# Mutational analysis of a minibinder against cell wall mannoprotein 1

A single tyrosine provides the only aromatic ring on the surface considered here, a mostly helical patch of cell wall mannoprotein 1 from Eurotiales. The binder is a helical miniprotein of 76 residues. All structures and binding outcomes below come from computation, not from experiment.

Target sequence: MLPNTVTALVLSFSLVAAGPIVKRSVLTDLTTIGNDLTTLQKDITGWDGSVLSAIPLLGDVTNVENAIKTAINDTDASAPFGASDSTSVTNEVLTLEPQITTTLNDLVQKEPQVAAIGYTSQVQSSLTTLKNLTDQLTSALESKATSSDASTIANATTSIDAAFSSAIAAF

Starting binder sequence: MNEFVKSIEEALENGKGSKEELRELIFKLLYAFEEKGHFTYFEDYRYAAENILSSMSEDELIKILRQLIKEYKEAQ

A model of the two together, with the target as the first chain:
Amino acid sequence: MLPNTVTALVLSFSLVAAGPIVKRSVLTDLTTIGNDLTTLQKDITGWDGSVLSAIPLLGDVTNVENAIKTAINDTDASAPFGASDSTSVTNEVLTLEPQITTTLNDLVQKEPQVAAIGYTSQVQSSLTTLKNLTDQLTSALESKATSSDASTIANATTSIDAAFSSAIAAF
Amino acid sequence: MNEFVKSIEEALENGKGSKEELRELIFKLLYAFEEKGHFTYFEDYRYAAENILSSMSEDELIKILRQLIKEYKEAQ
């Protein structure tokens, strides 16, 4: 039914020895952000408005924040992207853009439930933190991308910032 | 209601203001929810809940605890 424990231990040791390609680390980090956003969005839409069922949402937000911080750190440590890597990173940002804006819109639709349990200030604070981290990440990605890709990322950032500003104002 | 909920309410009213004590009461209540089948995935999120609750102020912890008490009573 489950893989044996010995196989799992061997894979764990291999993880420590990995010599990461910095460009692949950034792409993996962006994919992790996307996966964490999918979980957060799913939990927001399924939230019944109770404090009990909000506990997973708190964990989901922390996971997204940490994934963005990891991506910032790995991007800052990276050499400038070659054209192929720049395109791959940019395509991932373009995938993340609608995920972020849709998640923020879904959260805004839950504002009455957030207010009912007294979480408005906490949500507004978390949104401000996420906006700041997202801006740091896109700025770091722009600094490593080709000039044409940096322009594409900047345009996506404008859309993302508008969605964050609207969501923060809703709370 | 039951004596469990009353004991939590009394601890809160007696001015148990330390963050550690408030977190302990919150976890007791979350485990009670899970034990009664109202919260079946608490163990999957326990680590995240511990980290988040440890970063909260006393006022935030009191607010969460009061709301959880209300929800527990309504689930009975």
């Amino acid at each position: 039914m489950l893989p044996n424990t010995v196989t799992a231990l061997v894979l764990s040791f291999s993880l420590v020895a990995a010599g990461p390609i910095v460009k692949r680390s950034v792409l993996t980090d962006l994919t992790t952000i996307g996966n964490d956003l999918t979980t957060l969005q799913k939990d927001i839409t399924g939230w019944d408005g109770s404090v009990l069922s909000a506990i997973p949402l708190l964990g989901d937000v922390t996971n997204v924040e940490n994934a963005i911080k990891t991506a910032i750190n790995d991007t800052d440590a990276s050499a400038p992207f070659g054209a192929s890597d720049s395109t791959s990173v940019t395509n991932e940002v373009l995938t993340l853009e609608p995920q972020i804006t849709t998640t923020l819109n879904d959260l805004v639709q839950k504002e009455p439930q957030v207010a009912a349990i007294g979480y408005t200030s906490q949500v507004q604070s978390s949104l401000t933190t996420l906006k700041n981290l997202t801006d740091q990440l896109t700025s770091a990605l722009e600094s490593k991308a080709t000039s044409s890709d940096a322009s594409t990322i900047a345009n996506a950032t404008t859309s993302i910032d508008a969605a964050f500003s609207s969501a923060i104002a809703a709370f | 209601m039951n004596e469990f909920v009353k004991s939590i309410e009394e601890a809160l009213e007696n001015g148990k203001g330390s963050k550690e004590e408030l977190r302990e009461l919150i976890f007791k209540l979350l485990y009670a929810f899970e034990e009664k089948g109202h919260f079946t995935y608490f163990e999957d999120y326990r680590y995240a809940a511990e980290n988040i609750l440890s970063s909260m102020s006393e006022d935030e912890l009191i607010k969460i605890l009061r709301q959880l008490i209300k929800e527990y009573k309504e689930a009975q």

Each round mutates the best design so far and is compared with it. Target residues are labelled as such, and all others belong to the binder.

## Helices 3 and 4 and the loop before them

Round 1 introduces Y41T in a loop and L68I in helix 4. The starting design cannot be placed reliably on the target, so neither original residue has assignable contacts. The pair is predicted to disfavor binding. The variant also lacks a dependable pose, leaving no contacts to explain the decline, and the starting design is retained.

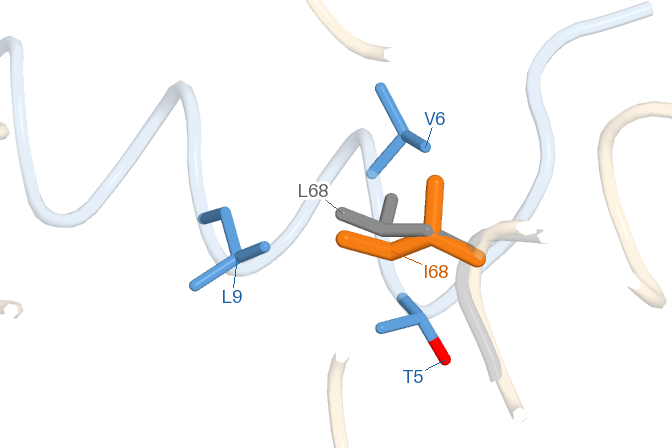
L68I near target T5, V6 and L9, with the old binder laid onto the new pose, the old side chain in gray, the new one in orange and target residues in blue. Dashes in these pictures mark polar contacts in a single prediction; only those that persist from model to model count as bonds in the text.

Round 2 makes I64M and Q67H in helix 4, again with no earlier contacts to consult. With these mutations, predicted binding is greatly improved, and both are carried forward. A defined pose emerges in which M64 rests against target V51, while H67 meets target V51, A116 and I117. The flexible methionine and flat imidazole plausibly help cover the place where two target segments meet, although their contributions cannot be separated.

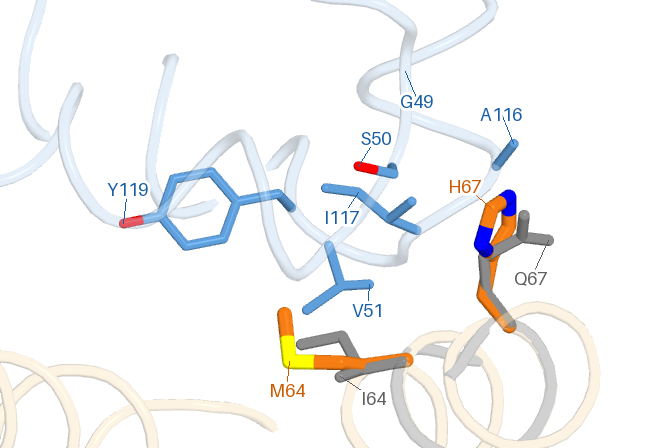
Q67H and I64M near target V51, A116, I117 and Y119, with the old binder laid onto the new pose.

Round 3 combines I52F in helix 3 with K63N in helix 4. Beforehand, I52 contacts target L58 and Y119, and K63 lies against target G118. The computed binding call is a large gain, and both mutations are kept.

F52 now contacts target L58 and V61, while N63 hydrogen-bonds to target Y119 and the backbone of target I117. The pose shifts, bringing L30 onto target I55 and F39 onto target P56, and drawing Y45 off target I55. E60 exchanges its contacts with target G118 and S121 for a backbone hydrogen bond to target Y119. The gain may reflect the larger hydrophobic side chain, the short amide's hydrogen bonds or the reseating as a whole.

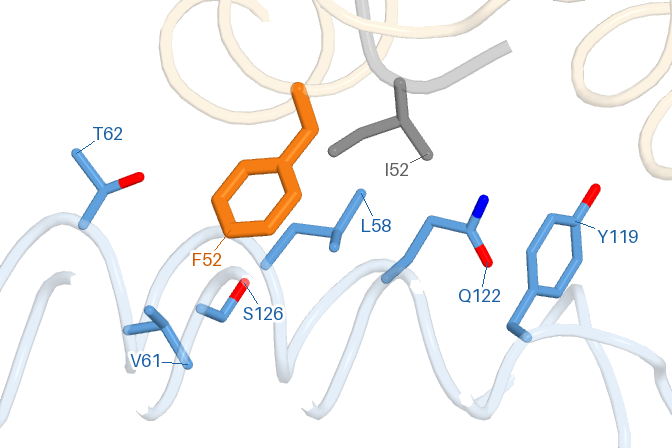
I52F with target L58, V61, Y119 and Q122.

Round 4 makes F39L in the loop, Y45L in helix 3 and E60Q in helix 4. F39 covers target L52, I55 and P56, and Y45 touches target P56. E60 hydrogen-bonds to target Q122, lies against it, and has a backbone hydrogen bond to target Y119. Modelled binding under these mutations is improved, and all three are adopted.

L39 and Q60 preserve their predecessors' contacts, while L45 reaches target I55 as well as P56. Leucine may suit this aliphatic patch, and a neutral amide may be cheaper to bury than a carboxylate, but no single mutation can be credited.

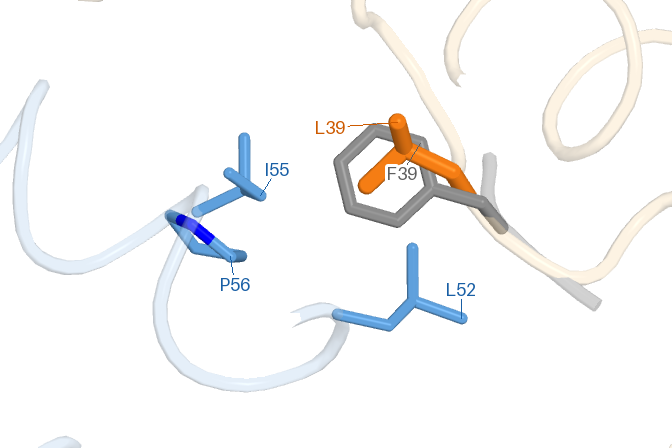
F39L with target L52, I55 and P56.

Round 5 tests F52R and L68Y, where F52 contacts target L58 and V61, and L68 contacts target V51 and L52. The predicted verdict is severe impairment, and neither mutation is kept. No reliable pose remains. Arginine brings charge to a hydrophobic contact and tyrosine adds bulk and a hydroxyl to another, so either could be responsible.

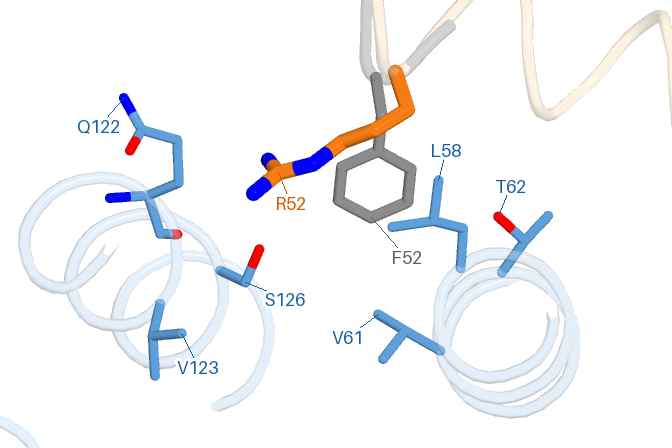
F52R near target L58, V61, T62 and Q122, with the variant laid onto the earlier design's pose.

## The surroundings of target V51 and L52

Round 6 introduces F33Y in helix 2, with H38Q and L39S in the following loop. F33 rests on target L52, H38 only grazes it, and L39 spans target L52, I55 and P56. The set has a roughly neutral influence on predicted binding, and the best design so far is unchanged.

Y33 keeps the contact with target L52, which Q38 and S39 merely brush. Y41 moves onto target L52, I55 and P56, possibly compensating for the missing leucine. Contacts lapse between L45 and target P56, A48 and target T62, and M64 and target Y119, without evident net cost.

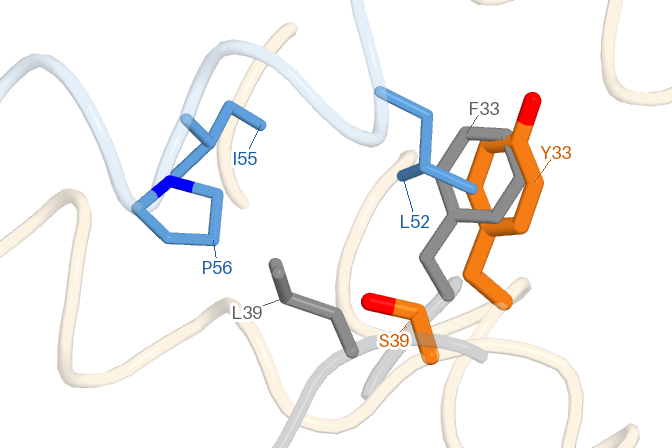
L39S and F33Y with target L52, I55 and P56.

Round 7 makes F33R and H38Y, replacing the same full and glancing contacts with target L52. If these mutations were made, binding would be expected to suffer greatly, so they are set aside. R33 still lies against target L52, but Y38 has no lasting contact. F52 leaves target V61, and Q60 no longer packs against target Q122. A charged group beside a leucine is a plausible liability, although H38Y may contribute.

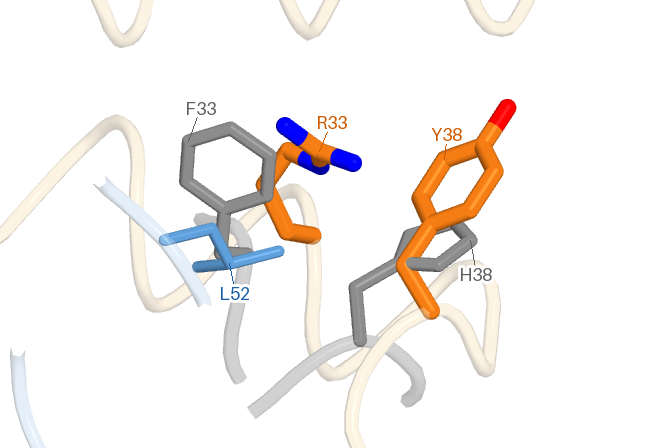
F33R and H38Y with target L52.

Round 8 pairs F33L with A49E in helix 3. F33 contacts target L52, and A49 lightly touches target L58. The computed call is a large loss, and the pair is discarded. The binder can no longer be placed with confidence. Glutamate may be too large and polar beside target L58, or leucine may substitute poorly for the ring at position 33.

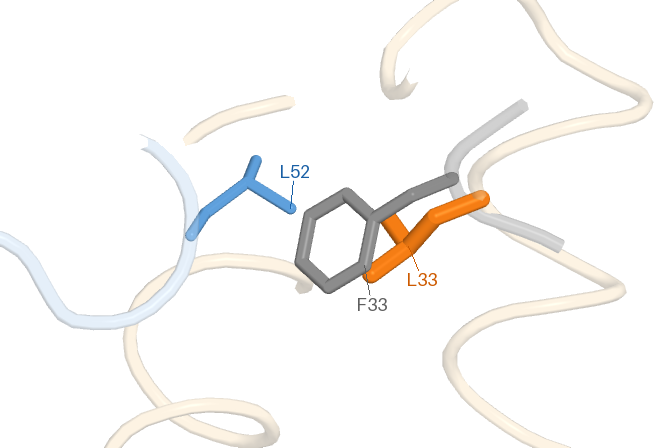
F33L with target L52.

Round 9 makes M64A and E71V in helix 4. M64 contacts target V51 and Y119, with a backbone hydrogen bond to the latter. E71 lies against target S50 and V51 and hydrogen-bonds to the backbone of target V51 and L52. Predicted binding under this pair is severely impaired, and both original residues stay.

The variant has no dependable pose. E71 probably caps exposed backbone NH groups at the start of a target helix, which valine cannot do, while alanine removes most of the methionine's packing surface. Either loss might suffice.

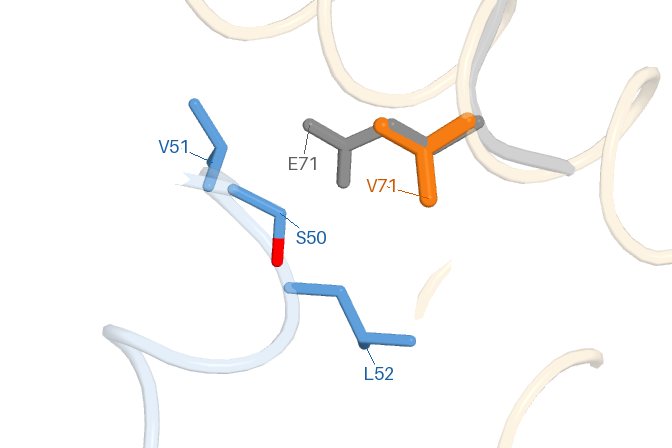
E71V near target S50, V51 and L52, with the variant laid onto the earlier design's pose.

Round 10 introduces L30F and F33M in helix 2 and L45M in helix 3. L30 contacts target I55, F33 contacts target L52, and L45 contacts target I55 and P56. The modelled verdict is strong impairment, and the set is not retained.

All three replacements keep the same partners, while F52 moves from target V61 to target Q122. These contacts do not explain the size of the loss. Side-chain shape may matter here in addition to hydrophobicity.

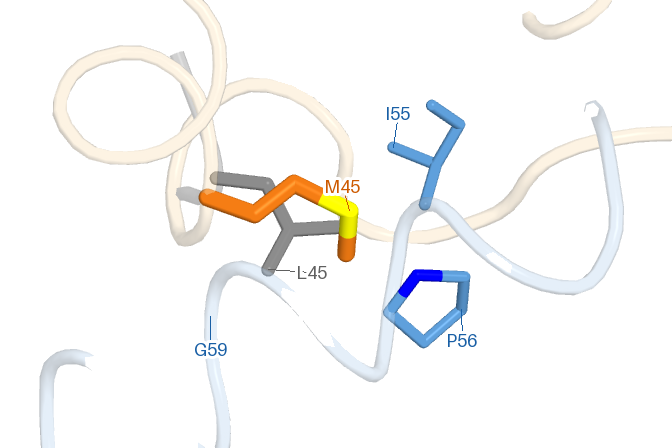
L45M with target I55, P56 and G59.

## Helix 3 and its junction with helix 4

Round 11 makes Y47R in helix 3, M56L in the next loop and E58R in helix 4. Y47 and E58 have no persistent target contact, and M56 only skims target Y119. Together the mutations are predicted to favor binding, and all three enter the best design so far.

L56 settles against target Y119 and Q122, whereas neither arginine engages the target steadily. F52 trades target V61 for target Q122, A48 leaves target T62, and Q60 stops packing against target Q122 but keeps its hydrogen bond. Closer packing around the target tyrosine is the most visible explanation, although indirect effects of the arginines remain possible.

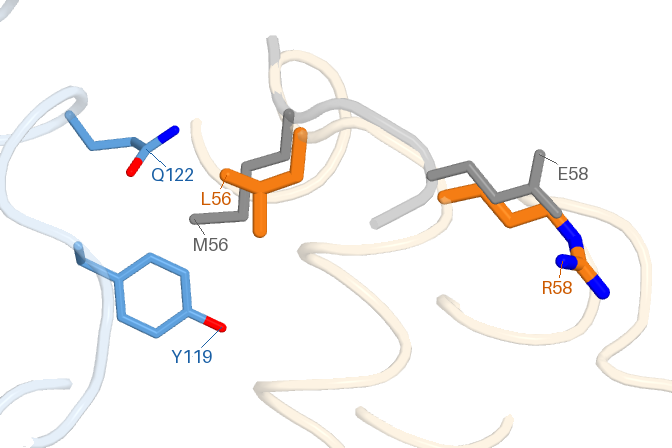
M56L and E58R with target Y119 and Q122.

Round 12 places L45Y, R46A and E50R in helix 3. L45 contacts target I55 and P56, while R46 and E50 have no regular target partner. With these mutations, binding would be expected to weaken greatly, and they are dropped.

Y45 contacts target L52, I55 and P56 and hydrogen-bonds to the backbone of target L52. The pose shifts, however: A49 gains target I55, L30 loses it, and L39 loses target I55 and P56. The charge changes may disturb helix 3 by removing salt bridges from E50 to R46 or R47, although this is only an inference from their spacing.

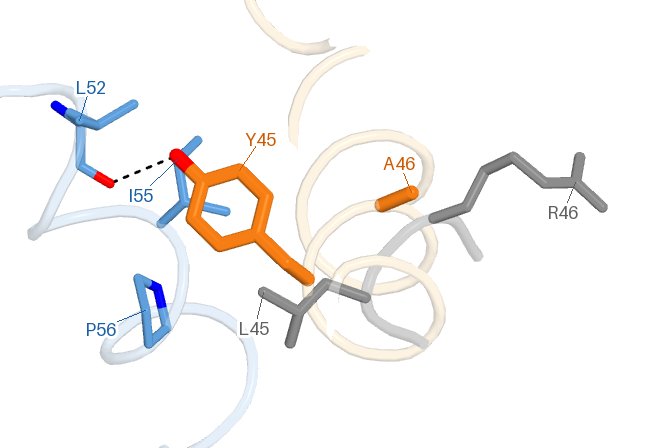
L45Y and R46A near target L52, I55 and P56, with the old binder laid onto the new pose.

Round 13 combines L30R and F52L. L30 rests on target I55, and F52 on target L58 and Q122. The predicted binding call is a large loss, so neither is adopted. No trustworthy pose is found. Charge beside target I55 could be costly, as could a smaller side chain at position 52, which would agree with round 3.

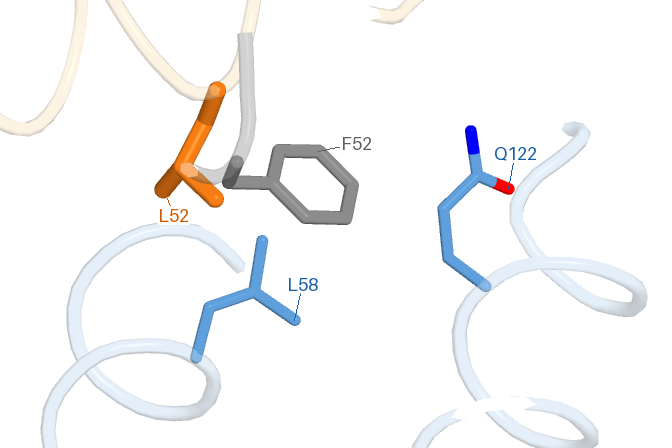
F52L with target L58 and Q122.

Round 14 tests A49G and Q60V. A49 grazes target L58, while Q60 hydrogen-bonds to target Q122 and has a backbone hydrogen bond to target Y119. Computed binding under this pair is greatly impaired, and the best design so far stands.

V60 keeps the backbone bond and leans on target Y119, but the bond to target Q122 disappears. G49 makes no stable contact, L39 and L45 lose target I55, and A48 loses target L58. Both glycine and valine are poorer helix formers than the residues they replace, which may compound the missing hydrogen bond.

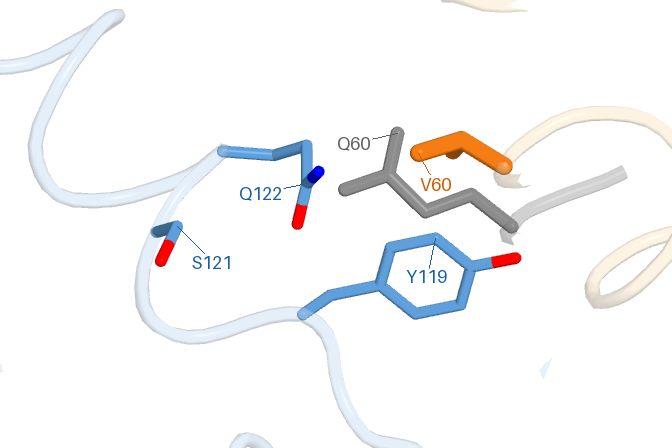
Q60V with target Y119, S121 and Q122.

Round 15 pairs S7A in helix 1 with L45Y. S7 has no sustained target contact, and L45 touches target I55 and P56. The predicted verdict is essentially no change, and the pair is not carried forward.

A7 likewise has no steady partner, and Y45 keeps both of leucine's. A48 regains target T62 as L39 loses target I55. Tyrosine thus appears tolerable at position 45, suggesting that the loss in round 12 involves R46A, E50R or their combination with it.

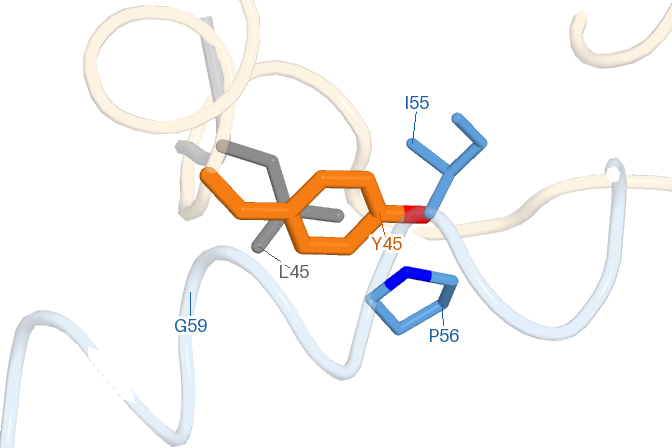
L45Y with target I55, P56 and G59.

## The whole interface

The best design overall comes from round 11 and carries F39L, Y45L, Y47R, I52F, M56L, E58R, E60Q, K63N, I64M and Q67H. Its interface is modelled with confidence, and its predicted binding is far better than that of the starting design.

Final binder sequence: MNEFVKSIEEALENGKGSKEELRELIFKLLYAFEEKGHLTYFEDLRRAAENFLSSLSRDQLINMLRHLIKEYKEAQ

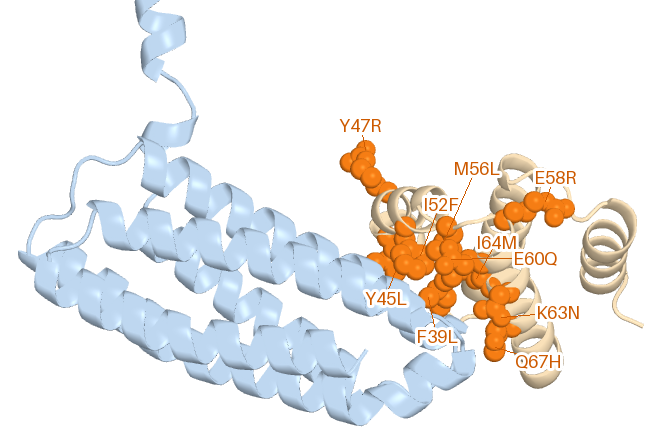
The final complex, with the target in pale blue, the binder in pale orange and side chains that differ from the start as orange spheres.

The predictions favor hydrophobic coverage of target V51, L52, I55, P56 and L58, supplied by L30, F33, L39, F42, L45, A48, F52, M64 and L68. The better designs have aromatic rings at positions 33 and 52 and alanine at 49. Position 45 accepts leucine or tyrosine, and position 39 tolerates serine in a variant where Y41 takes over its contacts.

Around that core, the predictions favor well-placed polar groups. Glutamate at 71 bonds to the backbone of target V51 and L52, and neutral amides at 60 and 63 bond to target Q122, Y119 and the backbone of target I117. L56 and M64 flank target Y119, while H67 bridges target V51 and I117.

Because every round changes several residues, individual preferences remain inferences. With that limit, the predictions argue against charge at positions 30, 33, 49 and 52, against trimming the side chains at 60, 64 and 71, and against assuming that hydrophobic exchanges or charge changes outside the contact surface are harmless.